User: A histidine on a strand of the toxin HicA lies in the middle of the site my 85-residue minibinder covers. What does this surface want?

Target: MSKLPFLKSREVLSLLFACGFEKVCTTGSHIRLRKGKHLVTVAFHSKGSIPVGTLKSIIRQSGLTQEEFFKRKP

Starting binder: SAQARLLREAKRAARRVARISDRYLLSRDQITYNMDNLETEFLQKAHDMLSDGLISEAQYDRLFQRIAEIFRPIKEAALRRAAAR

Backbone model:
Amino acid sequence: MSKLPFLKSREVLSLLFACGFEKVCTTGSHIRLRKGKHLVTVAFHSKGSIPVGTLKSIIRQSGLTQEEFFKRKP
Amino acid sequence: SAQARLLREAKRAARRVARISDRYLLSRDQITYNMDNLETEFLQKAHDMLSDGLISEAQYDRLFQRIAEIFRPIKEAALRRAAAR
């Protein structure tokens, strides 16, 4: 079972953009992104990594496998 | 309703995190991190309701806003108290 890396919000957003997601709106510190029918929300903050459980949920919501999500690493 | 229950739970949870932040003198960065992560958990629950077909996208948009409206004043007050100490 692959171990998920610790990623900052900016890194997660960068990967989502590389996978074809586009920002649709922002509410407070949360950015909503969409690709087709898939809707994903990412909390943006300058410090701390995104919790691993939250990253798993983001990947699930994206409709991507972990392999697909990380294939576009910068 | 499930939506009303979710919102009540979100408010209760945000208040609990604020109390913990006050009791343990957490920094402004820790408060922001904890509150934003907690809000994300409730947004994920709302998203699951959308994915399961229990609510429409319009209902999800309203939940998104209502959850943000719940967290904002509680988070801001906790940050103000931390800045005052």

Model: That is target H30, which meets binder helices 2 and 3. Every structure and binding outcome here is computed, not measured.

User: Binder Q44, on helix 2, touches target S57 and hydrogen-bonds to Q61, while D61, on helix 3, salt-bridges target R32. Would you expect Q44F/D61E to help?

Model: No, predicted engagement is about the same. The binder sits differently, with its phenylalanine against target S9, R10, L13, F44 and S46, and its glutamate grazing G28. The start remains the working design.

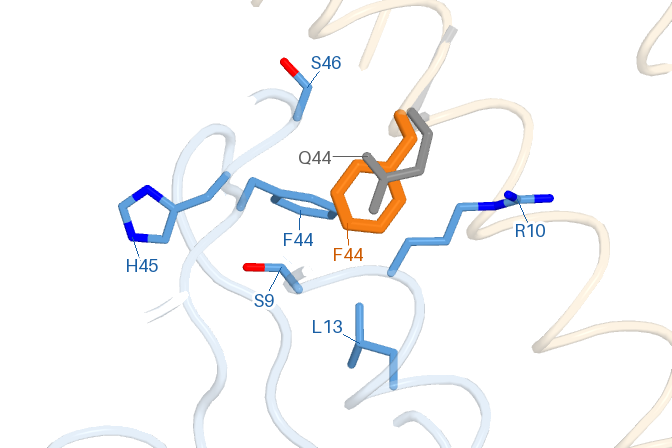
Q44F near target S9, R10 and L13, with the old binder laid onto the new pose (old side chain gray, new orange, target blue). Throughout, dashed lines are the polar contacts of just the one model drawn; the discussion ignores those that don't recur across predictions.

User: On helix 2, D29 salt-bridges target K47, and D36 hydrogen-bonds to target S29 and touches H45. Does D29L/D36N outperform the working design?

Model: It is predicted to underperform, with no reliable placement. Losing two acids may matter against this basic surface.

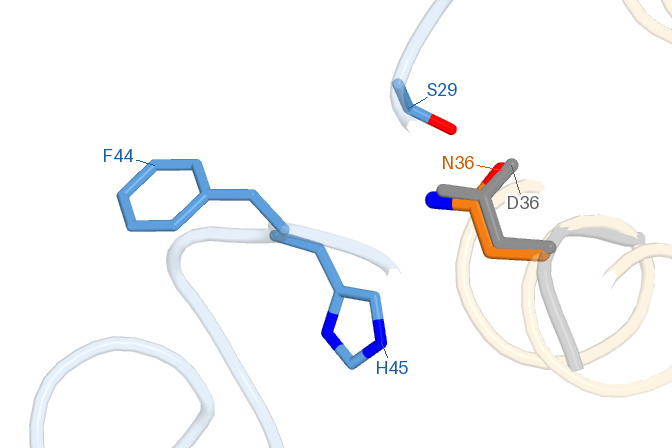
D36N laid onto the earlier pose, near target S29 and H45.

User: Y33, also on helix 2, rests against target H45 and G48 and hydrogen-bonds to the S49 backbone. Y33E/D36E: good idea or bad?

Model: Bad; predicted binding drops, and no clear pose emerges. The ring or the aspartate's shorter reach may be needed.

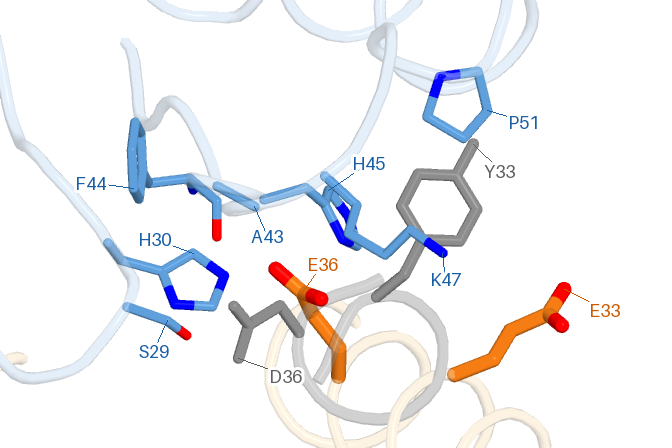
Y33E/D36E near target S29, H45 and P51.

User: Helix 2's E39 leans on target H30. How does Y33Q/E39D look?

Model: Poor; modelled binding deteriorates and placement is uncertain. Both substitutions shrink side chains, perhaps sacrificing packing.

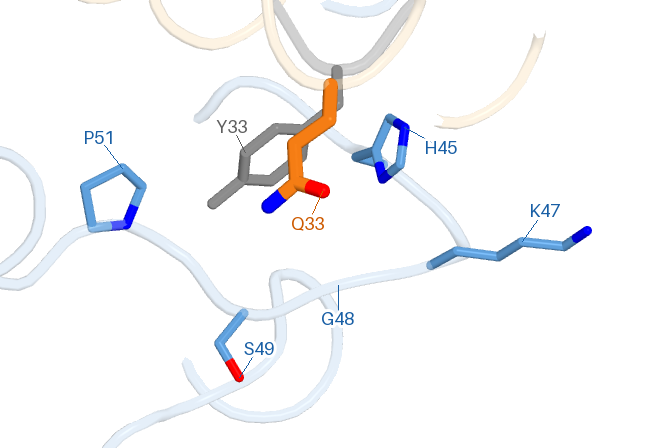
Y33Q near target H45, G48 and S49.

User: Helix 3's Y60 touches target L39, and binder D29 pairs with K47. Is D29R/Y60T favorable?

Model: Unfavorable in the prediction, with no dependable pose. Arginine may repel target K47, and threonine may fall short of L39.

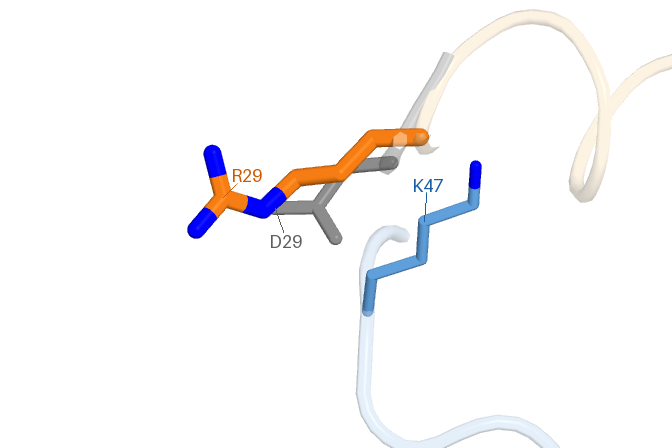
D29R near target K47.

User: Helix 3's F64 nestles among target T27, H30, R32 and T41. Is binding worse or better with F64Y?

Model: Worse, as modelled, and the mutant cannot be placed reliably. The site probably accommodates the added hydroxyl poorly.

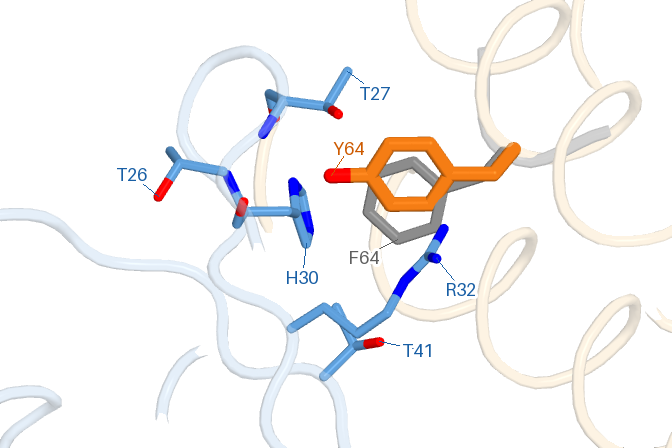
F64Y laid onto the earlier pose, near target T27, H30, R32 and T41.

User: Would you expect D36N/F64Y, which also alters the acid facing target S29, to help?

Model: No, it should hinder engagement, again without a trustworthy pose. The tyrosine alone could account for that.

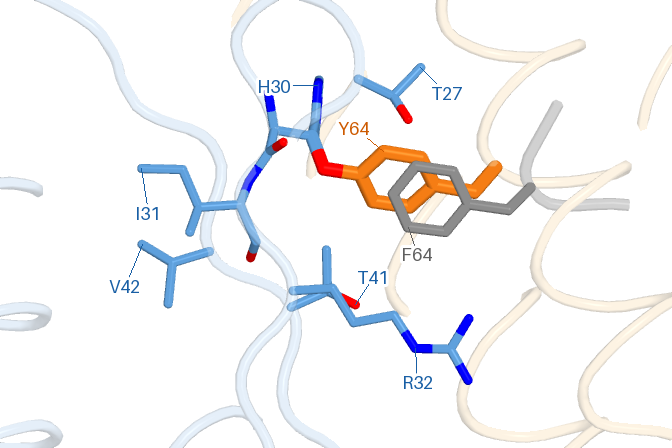
F64Y near target T27, H30 and T41.

User: Back at binder Q44, beside target S57 and Q61, does Q44D outperform the working design?

Model: It does, by a wide predicted margin, and becomes the working design. Aspartate keeps the hydrogen bond to target Q61 but loses the S57 packing. Contacts alone don't explain the gain, though the charge may suit nearby target R60.

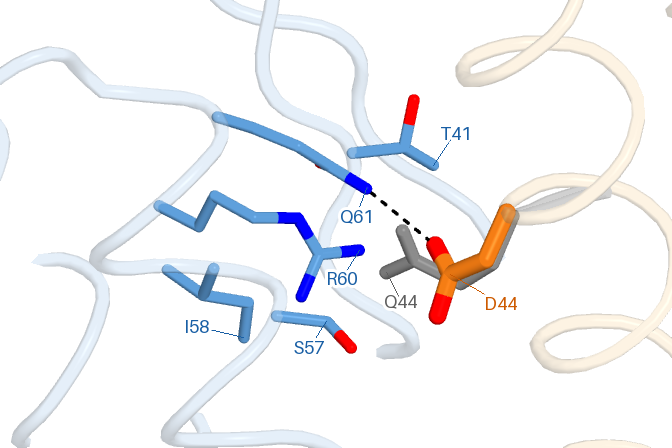
Q44D near target S57, R60 and Q61.

User: On helix 3, E57 salt-bridges target R34 and touches L39, while A68 grazes target T27. E57H/A68E: good idea or bad?

Model: Bad; computed binding drops. The new glutamate meets target T27 and G28, but the histidine has no steady partner. Binder H47 also loses its packing against target L39, and binder Q65 its hydrogen bond to T27. The losses probably outweigh the new contact.

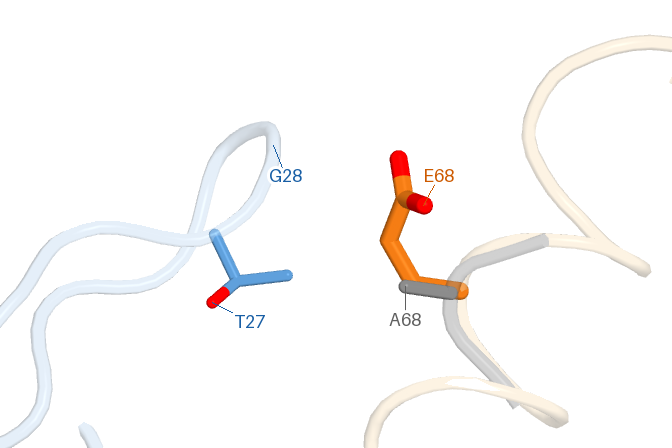
A68E near target T27 and G28.

User: How does D36S alone look, replacing the acid against target S29 and H45?

Model: Very poor; predicted binding deteriorates sharply, with no settled pose. Serine can hydrogen-bond but may lack the necessary charge and reach.

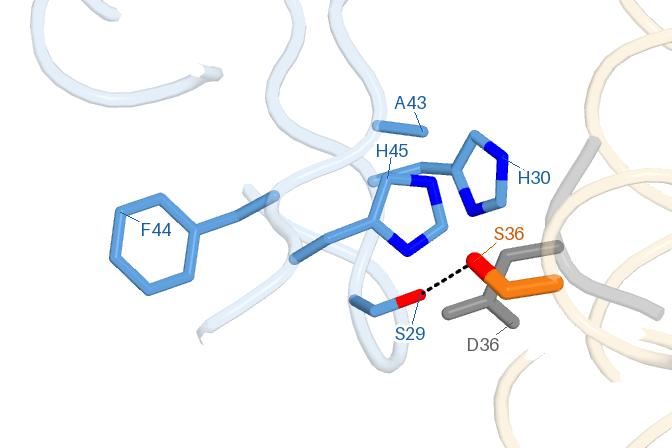
D36S near target S29 and H45.

User: Could you say whether D36H, at the same spot, is favorable?

Model: Strongly unfavorable in the prediction, and placement is again unclear. A larger polar group seems no substitute for a compact acid.

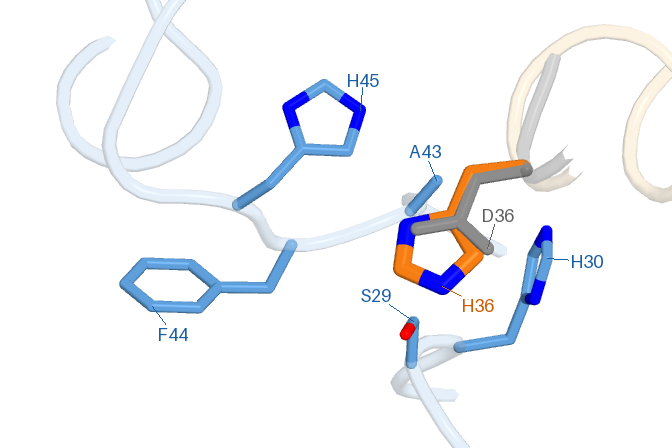
D36H laid onto the earlier pose, near target S29 and H45.

User: Binder F64 now lies against target T27 and T41. Is binding worse or better with F64M?

Model: Far worse, as computed, without a reliable pose. Flexible methionine probably cannot reproduce a flat ring's fit on these strands.

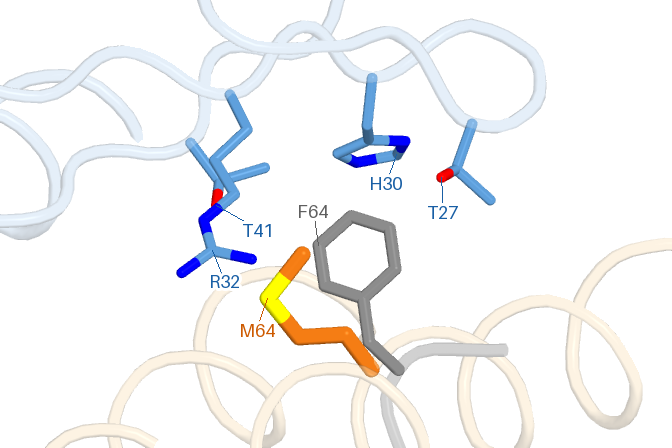
F64M near target T27 and T41.

User: Binder D44 hydrogen-bonds to target Q61. H47, on the same helix, touches target L39 and Q61 and hydrogen-bonds to the L39 backbone. Would you expect D44Q/H47E to help?

Model: No, it should greatly hinder engagement. Yet the glutamine contacts target T54, S57 and Q61, and the glutamate hydrogen-bonds to target T41 and touches V40 and Q61. Added contacts are no guarantee, and undoing Q44D could itself explain the fall.

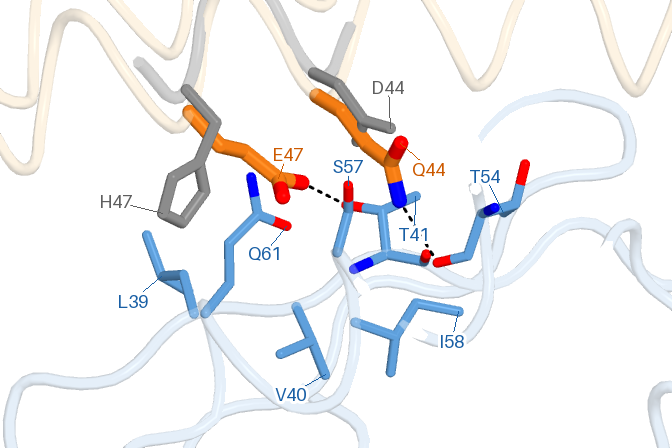
D44Q/H47E near target T41, T54, S57 and Q61.

User: Y24 on helix 1 and T32 on helix 2 have no steady target contacts. Does Y24K/T32S outperform the working design?

Model: Yes, it is predicted to, and both substitutions carry forward. The lysine has no steady partner, the serine only brushes target H45, and binder Q65 loses its bond to T27, so the contacts leave this unexplained.

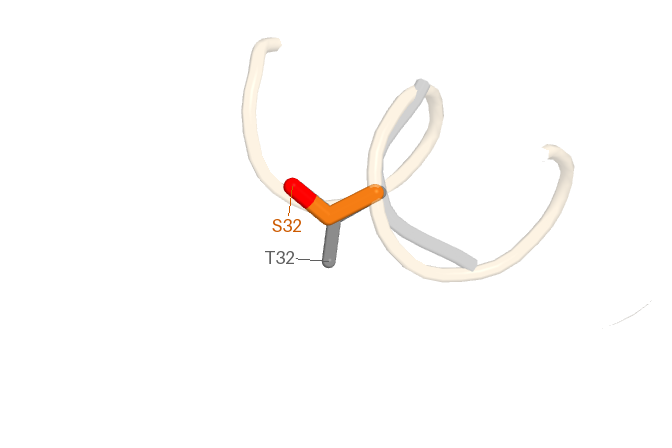
T32S, with no target residue close enough to draw.

User: Binder D36 now hydrogen-bonds to target S29 and H45, and binder H47 still holds the L39 backbone. D36S/H47Y: good idea or bad?

Model: Bad; predicted binding drops steeply. Serine keeps target S29 but loses H45, which bonds to binder N37 instead. Tyrosine touches target L39 and Q61 without the backbone bond. Either loss could contribute.

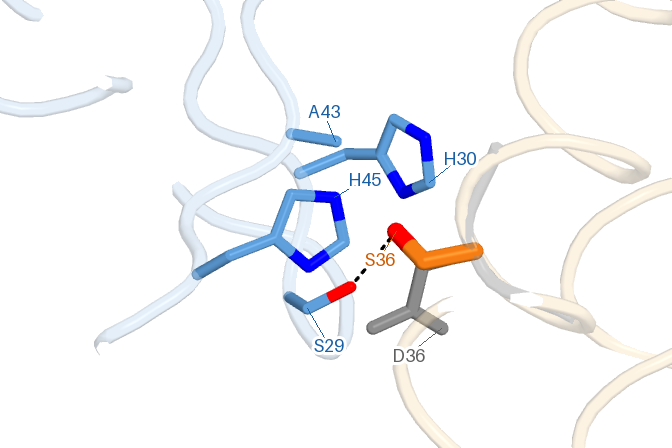
D36S near target S29, H30 and H45.

User: Helix 1's S21 has no steady target contact, and binder D61 pairs with target R32. How does S21Q/D61E look?

Model: Promising: modelled binding improves, and this becomes the working design. The glutamate keeps the salt bridge, the glutamine makes no steady contact, and binder D44 gains packing against target S57. The longer acid may pair more comfortably, but the earlier mutant containing D61E only draws level, so credit is uncertain.

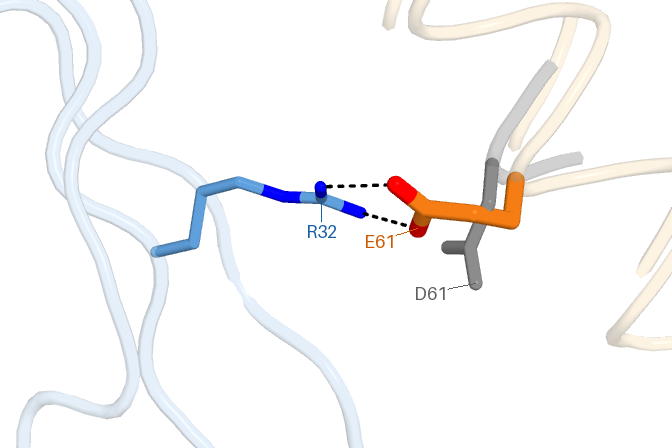
D61E near target R32.

User: On helix 2, S32 brushes target H45 and D48 salt-bridges target R60. Is S32R/D48P favorable?

Model: No, it is predicted to be very unfavorable. Arginine still only skims target H45, while proline loses the salt bridge and may distort the helix. Binder E57 also loses target L39, and binder K75 its hydrogen bond to S29.

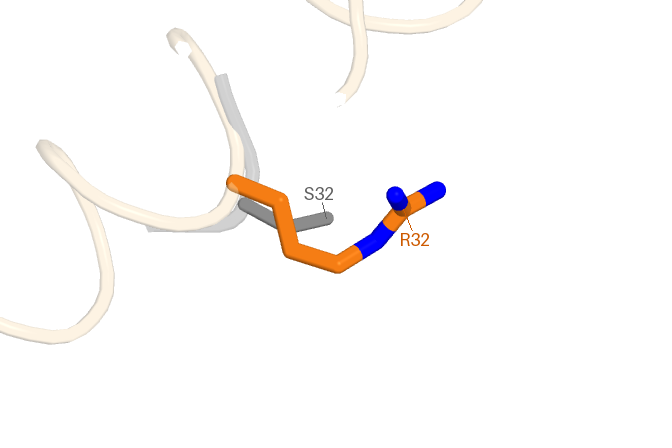
S32R, with no target residue close enough to draw.

User: Binder H47 bonds to the target's L39 backbone and touches Q61, while F64 contacts target T27, R32 and T41. Is binding worse or better with H47Y/F64M?

Model: Much worse, as modelled. Tyrosine rests on target L39 and Q61 without the hydrogen bond, and methionine retains only R32. F64M is costly alone, so the tyrosine's share is unclear.

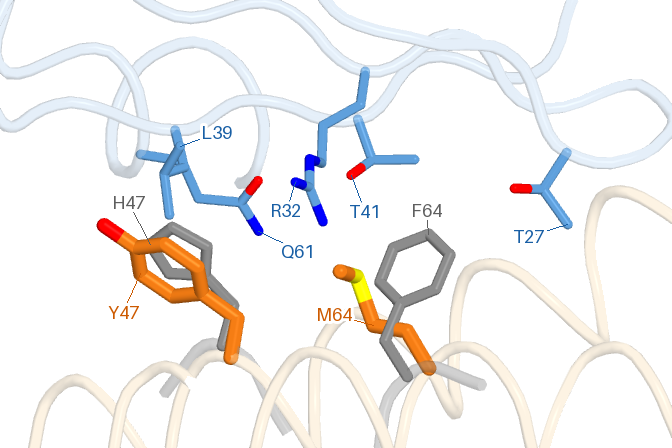
H47Y/F64M near target T27, R32, L39, T41 and Q61.

User: Which design comes out best overall?

Model: The one carrying S21Q/Y24K/T32S/Q44D/D61E, which is predicted to bind far better than the start, with a confidently modelled interface.

Its sequence: SAQARLLREAKRAARRVARIQDRKLLSRDQISYNMDNLETEFLDKAHDMLSDGLISEAQYERLFQRIAEIFRPIKEAALRRAAAR

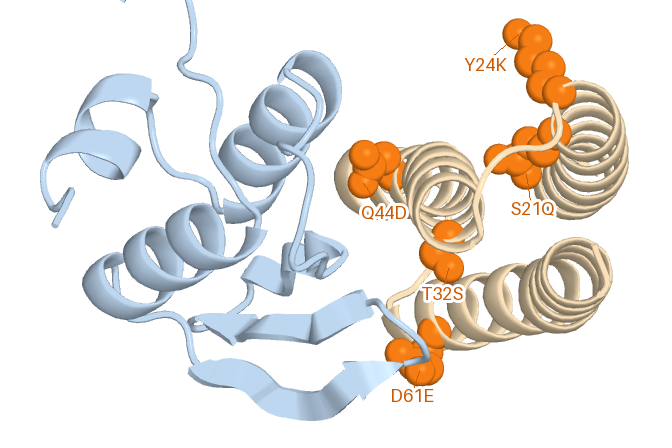
The final complex, with the target pale blue, the binder pale orange and side chains differing from the start as orange spheres.

User: So what does this target want from a binder?

Model: The predictions favor short acids at binder positions 36, facing target S29 and H45, and 44, facing target S57 and Q61. They also favor phenylalanine at 64, against target T27, R32 and T41. Single substitutions support all three.

Less directly, they favor keeping acids at binder 29, 48, 57 and 61, opposite target K47, R60, R34 and R32 respectively. Binder Y33 and H47 combine packing with hydrogen bonds to the target backbone, while binder E39, T40 and L43 surround target H30.

They argue against serine or histidine at binder 36, tyrosine or methionine at 64, and probably against giving up the salt bridges or putting proline in helix 2.